# Changing a minibinder against prefoldin subunit 2

The starting design is a helical minibinder of 85 residues. It lays its first, third and fourth helices against a surface of helices, strands and loops on its target, prefoldin subunit 2 from Fungi incertae sedis.

Target sequence: MSSSSGSTSKAAAASSARPSDQELTQTYNTMKSELSQLAQKIGELETEADEHTLVIDTLTPLDPDRKCFRLVGGVLVERTVKEVLPALKTNQEGIKTVTLQLVQKYKSKEDEFNAFQRKYNIQVRQ

Starting design: MSLRERYEAVLARHLRIIRRVGREMAELADLMERIARRASVDDLAQLALMAREMASGSPEELRRYYEEYRRAVERFKERVEEENQ

The two are predicted to dock like this:
């Protein structure tokens, strides 16, 4: 009876040897920190997009030739509403695109974190 | 919240970042707040945009361009005062 520890080997191969409590805590904190940083960046970008909407909506009904100012490389440049609006809309589209990319990354990382917690039976602390 | 109050909140958020850079930028932020009290909503929107653009810079960039920023804000102040007369 030279059986390998087949059932035990299968479980160990499927789950790997359990990392130390120190390693699990470090991985938990790292994943939690990554999610927190992503959530913060997403919130900042959403706020920035909302600020762009506010300015765009304020400027849109104005005279296209009304004077506006843009800060370009440390220099305040006099522009018109018709010149500023396209730049603001382009910036907003870029912000929204990056936001969507980060939301997708957040969801993927959240799934990884949840799987990690289930795999090692880690209780959620609040 | 009124449109003016929304812009005041946007401005305040970015000026808080600017103030942390140092004394000169804090004085500039104070000037921008004084202008905001007298500005139309349209001019307040532009002031909030300027503050956002400044706040996106590094502390080094803000110190480097301080004189340019101060000069720009002073020109903006003159425009606002002319409109109020």
């Amino acid at each position: 009876m030279s059986s390998s520890s087949g059932s035990t080997s299968k479980a160990a191969a499927a789950s790997s040897a359990r990392p130390s409590d120190q390693e699990l805590t470090q991985t938990y904190n790292t994943m939690k920190s990554e999610l927190s940083q992503l959530a913060q960046k997403i919130g900042e970008l959403e706020t920035e997009a909302d600020e762009h909407t506010l300015v765009i909506d304020t400027l849109t009904p104005l005279d296209p030739d009304r004077k506006c100012f843009r800060l370009v490389g440390g220099v305040l440049v006099e522009r018109t509403v018709k010149e500023v609006l396209p730049a603001l809309k382009t910036n907003q589209e870029g912000i929204k695109t990056v936001t969507l990319q980060l939301v997708q990354k957040y969801k993927s990382k959240e799934d990884e974190f949840n799987a990690f917690q289930r795999k090692y039976n880690i209780q959620v602390r609040q | 919240m009124s449109l003016r109050e929304r812009y005041e909140a946007v401005l305040a958020r970015h000026l808080r970042i600017i103030r942390r850079v140092g004394r000169e930028m804090a004085e500039l932020a104070d000037l921008m707040e004084r202008i905001a009290r007298r500005a139309s909503v349209d001019d307040l929107a532009q002031l909030a945009l300027m503050a956002r653009e400044m706040a996106s810079g590094s502390p080094e960039e803000l110190r480097r361009y301080y004189e340019e920023y101060r000069r720009a804000v002073e020109r903006f102040k003159e425009r606002v005062e002319e409109e109020n007369q």

All structures and binding outcomes described here are computed predictions rather than measurements.

Binder helix 1 follows a target helix, with Tyr7 against target Leu54, Val55 and Thr58, and Arg13 and His14 engaging target Glu51. In binder helix 3, Glu53 forms a salt bridge with target Arg70 and a hydrogen bond to the backbone of target Leu71. Helix 4 covers target Phe69, Leu71 and Gly74.

Each trial changes the working design, meaning the best so far, and is compared with it. Residues belong to the binder unless marked as the target's.

## Trial 1: Phe76Tyr

The Phe76Tyr variant is predicted to be less able to bind the target. Either ring at this helix 4 position rests on target Phe69, so the contacts do not explain the cost of the added hydroxyl. Phe76 stays.

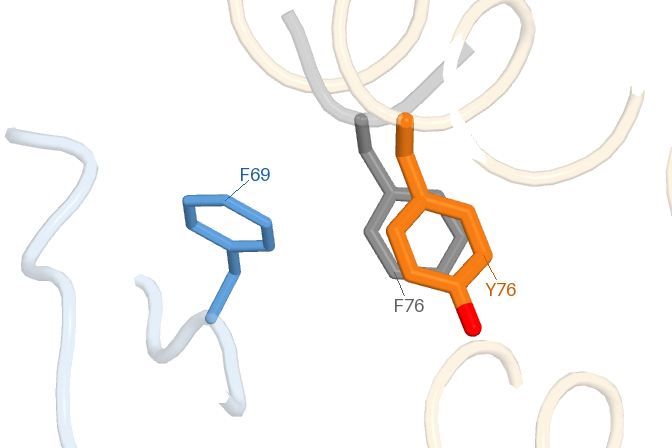
Phe76Tyr beside target Phe69, with the old side chain in gray, the new in orange and the target in blue. Dashes in these pictures mark polar contacts in a single prediction; the discussion ignores those that don't recur across predictions.

## Trial 2: Glu53Asp, Tyr65Ala and Phe76Tyr

After Glu53Asp, Tyr65Ala and Phe76Tyr, the binder is expected to hold on about as tightly as the working design. The shorter Asp53 keeps both polar links to target Arg70 and Leu71. In helix 4, position 65 only grazes the target before and after, and Tyr76 still meets target Phe69. The changes are not kept.

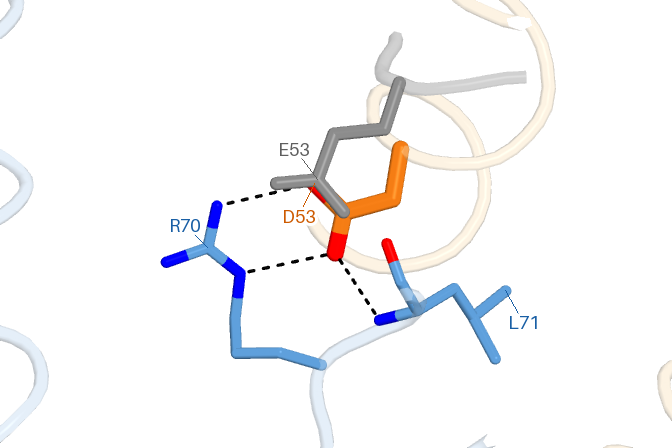
Glu53Asp with target Arg70 and Leu71.

## Trial 3: Glu53Met and Arg79Met

Modelling suggests that Glu53Met with Arg79Met leaves affinity lower than before. Met53 lies against target Arg70, Leu71 and Leu76 but lacks the carboxylate's salt bridge and hydrogen bond, a plausible cause. However, position 79 in helix 4 also moves from target Phe69 to Lys67. Both changes are dropped.

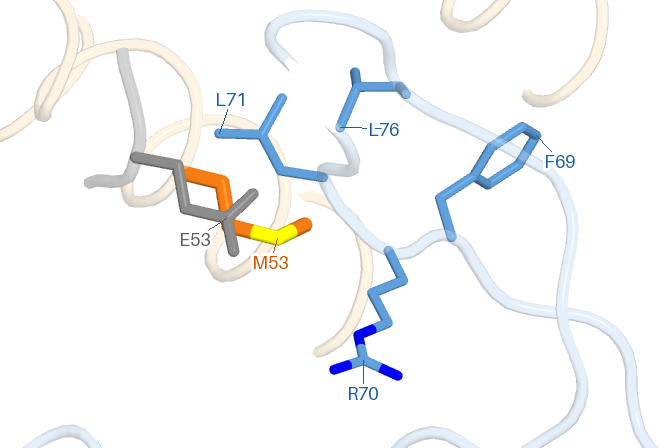
Glu53Met with target Phe69, Arg70, Leu71 and Leu76.

## Trial 4: Asp43Phe

Asp43Phe gives a large predicted loss of affinity and is discarded. Asp43, in helix 3, has no consistent target partner at this stage, and the variant cannot be placed reliably on the target, so contacts offer no explanation.

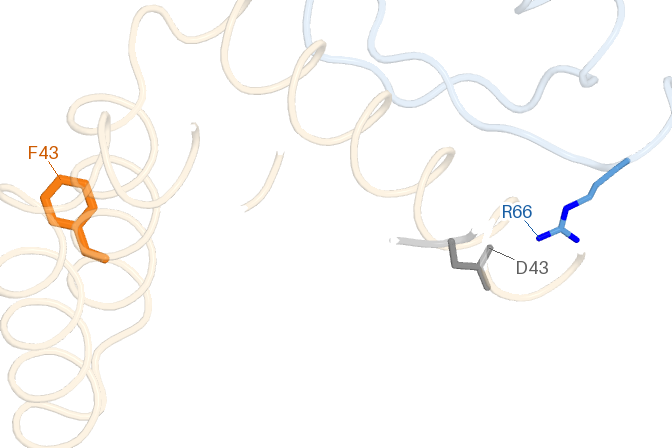
Asp43Phe overlaid on the earlier design's pose, with target Arg66.

## Trial 5: Val21Gly and Glu68Asn

The variant with Val21Gly and Glu68Asn is predicted to bind better, and becomes the working design. Position 21, in helix 1, makes no lasting target contact in either form, while position 68, in helix 4, leaves target Gly74. Elsewhere, Ala45 meets target Thr58 and Arg75 forms a salt bridge with target Glu78, so the benefit may be indirect.

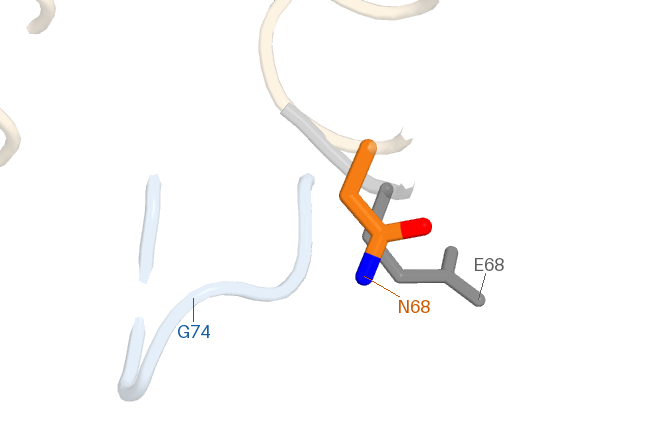
Glu68Asn with target Gly74.

## Trial 6: Asp42Thr, Ala72Tyr and Arg79Glu

After Asp42Thr, Ala72Tyr and Arg79Glu, the modelled hold on the target is looser. Position 42, in helix 3, stays on target Leu62. In helix 4, Tyr72 reaches beyond target Leu76 to Phe69, Val77 and Glu78, and Glu79 pairs with target Lys67 by charge, replacing a backbone hydrogen bond. These seemingly favorable contacts leave the loss unexplained, and the set is dropped.

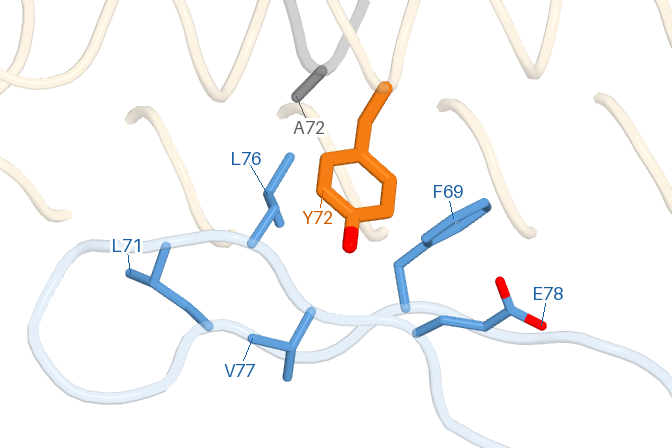
Ala72Tyr with target Phe69, Leu76, Val77 and Glu78.

## Trial 7: Arg13Ser, Asn68His and Ala72Leu

Modelling suggests that Arg13Ser, Asn68His and Ala72Leu leave affinity far lower. His68 gains contact with target Val75 and Leu76, and position 72 stays on the latter. The short, neutral Ser13 loses the salt bridge to target Glu51, which may outweigh those additions. None is kept.

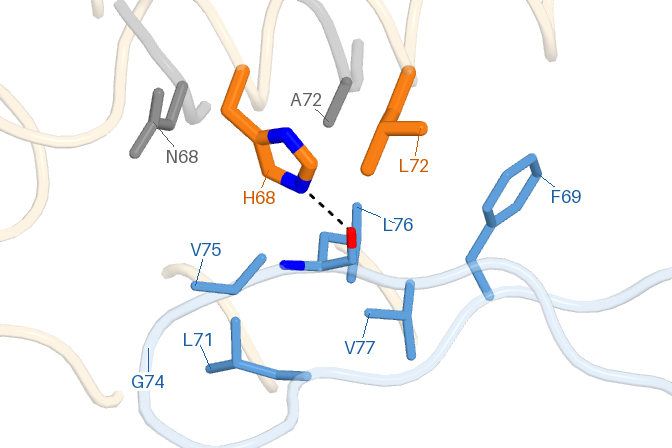
Asn68His and Ala72Leu with target Phe69, Val75 and Leu76.

## Trial 8: Leu49Gly and Met50Phe

Leu49Gly with Met50Phe, both in helix 3, gives a predicted affinity loss. Phe50 spreads across target Phe69, Arg70, Leu71 and Leu76, but glycine has no side chain to replace leucine against target Val55 and Leu88. Losing that hydrophobic contact may cost more than the ring returns. The pair is rejected.

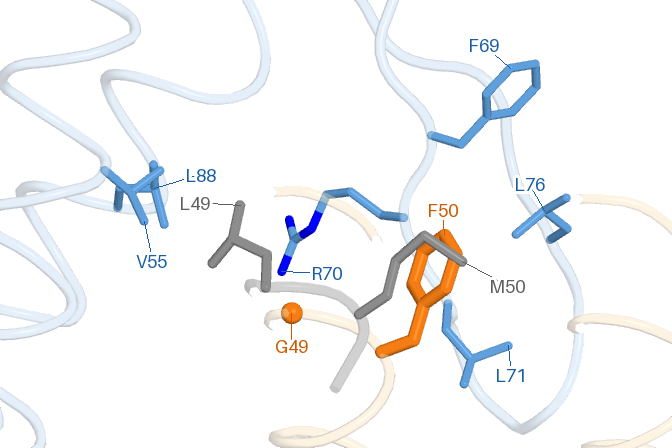
Leu49Gly and Met50Phe with target Val55, Phe69, Leu76 and Leu88.

## Trial 9: Leu3Phe, Arg13Gln and Leu49Phe

The variant with Leu3Phe, Arg13Gln and Leu49Phe is predicted to be much less able to bind, and is set aside. Both rings keep the leucines' partners, target Leu54 for position 3 and target Val55 and Leu88 for position 49. Gln13 loses the salt bridge to target Glu51, again implicating that charge pair without isolating it.

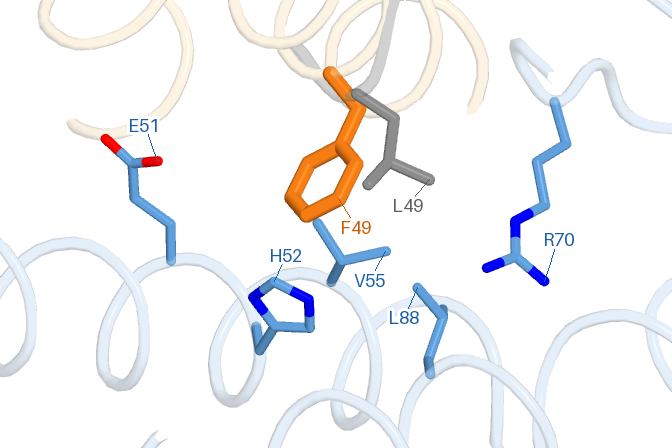
Leu49Phe with target His52, Val55 and Leu88.

## Trial 10: Gly57Gln

After Gly57Gln, the binder is expected to hold the target more tightly. This loop position, previously without a stable contact, now lays a side chain on target Leu71. Glu53 also regains its hydrogen bond to that residue's backbone, lost in trial 5, suggesting a better seat on the strand. Gln57 joins the working design.

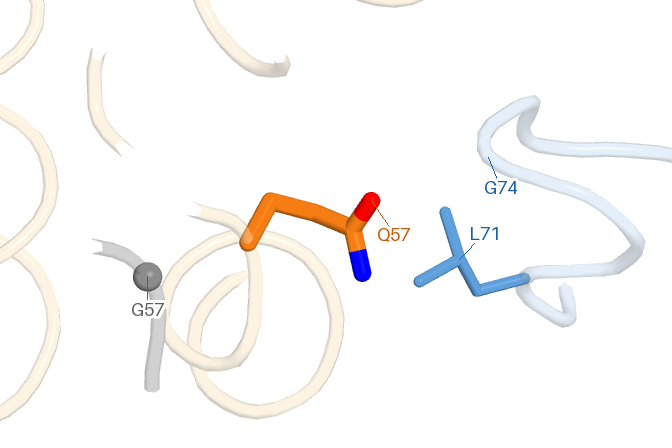
Gly57Gln with target Leu71 and Gly74.

## Trial 11: Glu53Pro and Asn68Ser

Modelling suggests that Glu53Pro with Asn68Ser leaves affinity far lower. Proline loses the polar links to target Arg70 and Leu71 and may distort helix 3. Ser68 lacks the hydrogen bond that Asn68 now makes to the backbone of target Leu76. Neither is retained.

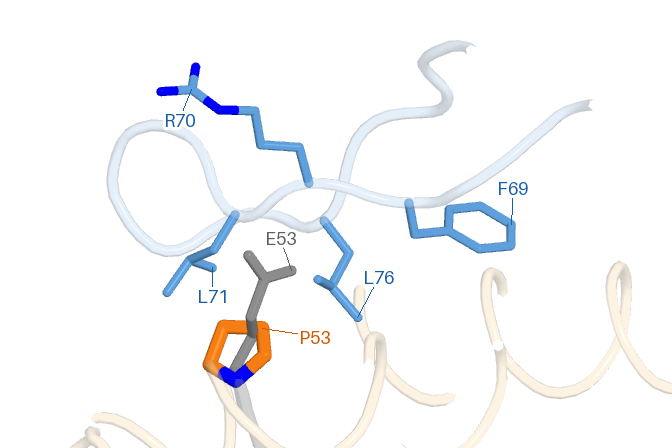
Glu53Pro with target Phe69, Arg70, Leu71 and Leu76.

## Trial 12: Gln46Met

Gln46Met gives about the same predicted affinity. This helix 3 side chain moves from target Cys68 to Leu59 and Arg66, while Glu53 loses its hydrogen bond to target Leu71. The effects may cancel, and the working design is unchanged.

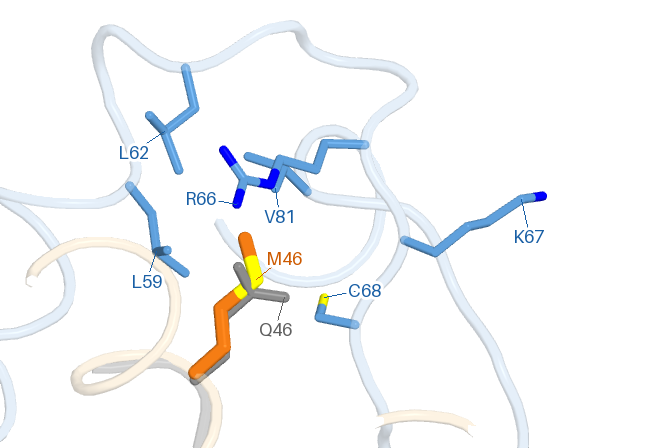
Gln46Met with target Leu59, Arg66 and Cys68.

## Trial 13: Leu3Lys

The Leu3Lys variant is predicted to bind less well. Lys3 still touches target Leu54, but Tyr7 loses its hydrogen bond to the backbone of target Val55. A charged side chain may suit this nonpolar spot poorly. Leu3 stays.

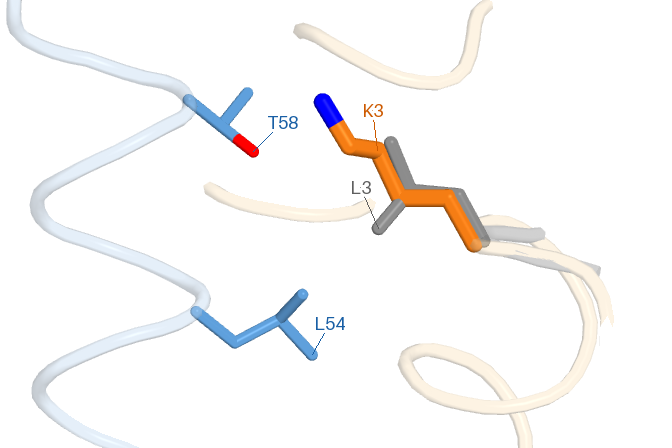
Leu3Lys with target Leu54 and Thr58.

## Trial 14: Gln46Met, Arg52Met and Phe76Met

After Gln46Met, Arg52Met and Phe76Met, the computed hold is tighter, and all three enter the working design. Met46 touches target Leu59 and Arg66 as well as Cys68. Met52, also in helix 3, extends from target His52 to Glu51 and Val55, while position 76 only brushes target Phe69 before and after. Broader packing by flexible, nonpolar chains may explain the gain. Since Gln46Met alone makes little difference, at least one companion change seems necessary.

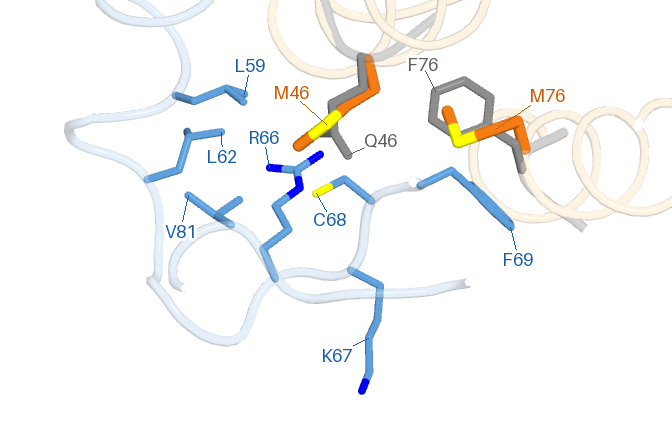
Gln46Met and Phe76Met with target Leu59, Arg66, Cys68 and Phe69.

## Trial 15: Tyr7Thr, Leu49Trp and Asn68Tyr

Modelling suggests that Tyr7Thr, Leu49Trp and Asn68Tyr lower affinity. The small Thr7 gives up nearly all of tyrosine's contact with the target helix. The bulky Trp49 trades target Val55 for Val84 and a hydrogen bond to the backbone of target Phe69, and Tyr68 loses the bond to target Leu76. Any could contribute, and all are dropped.

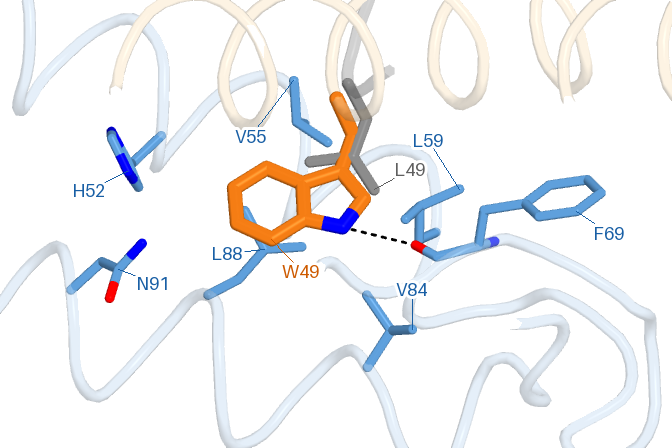
Leu49Trp with target Val55, Phe69, Val84 and Leu88.

## Trial 16: Asp43Tyr and Leu49Ile

Asp43Tyr with Leu49Ile gives roughly equal predicted affinity and is not adopted. Tyr43 forfeits the salt bridge that Asp43 now makes with target Arg66, while Ile49 keeps target Val55 and Leu88 and adds Leu59, perhaps compensating. Despite trial 4, a ring at position 43 appears tolerable in this setting.

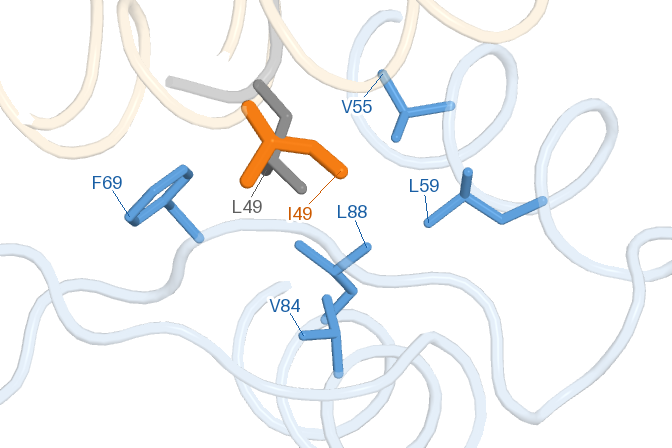
Leu49Ile with target Val55, Leu59 and Leu88.

## Trial 17: Tyr7Phe, Asp42Glu and Tyr65Phe

The variant with Tyr7Phe, Asp42Glu and Tyr65Phe is predicted to bind about as well, and is not kept. Phe7 loses tyrosine's hydrogen bonds but still covers target Leu54, Val55 and Thr58, suggesting that the ring matters more than the hydroxyl. Glu42 loses a salt bridge to target Arg66, and Phe65 remains on target Gly74 and Val75.

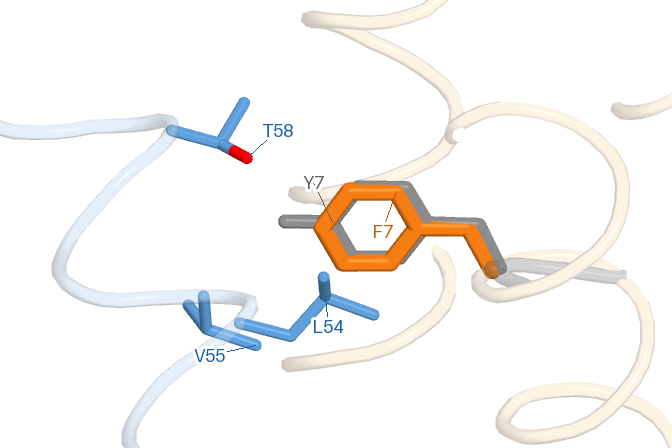
Tyr7Phe with target Leu54, Val55 and Thr58.

## What this target wants from a binder

The best design comes from trial 14 and carries Val21Gly, Gln46Met, Arg52Met, Gly57Gln, Glu68Asn and Phe76Met. Its interface is modelled with confidence, and it is predicted to bind far better than the starting design.

Final design: MSLRERYEAVLARHLRIIRRGGREMAELADLMERIARRASVDDLAMLALMAMEMASQSPEELRRYYENYRRAVERMKERVEEENQ

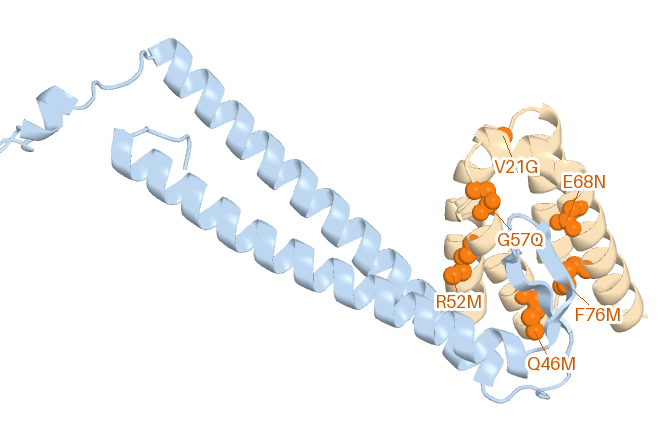
The final complex, with the target pale blue, the binder pale orange and side chains that differ from the start as orange spheres.

Along the target's helices, the predictions favor nonpolar packing: leucine at binder position 3, an aromatic ring at 7, leucine or isoleucine at 49, and methionines at 46 and 52, which arrive together with Met76. They also favor two charge pairs, Arg13 with target Glu51 and an acidic residue at 53 with target Arg70. At the strands, they favor glutamine at 57 against target Leu71, while Asn68 bonds to the backbone of target Leu76.

The predictions argue against neutral residues at 13 or 53, a small residue at 7, and glycine or large rings at 49, although these lessons come from combined changes and remain inferences. Leu3Lys, Asp43Phe and Phe76Tyr each lower predicted affinity when tried alone. Added contacts are no assurance of a gain, so the predictions favor extending the interface while preserving its existing anchors.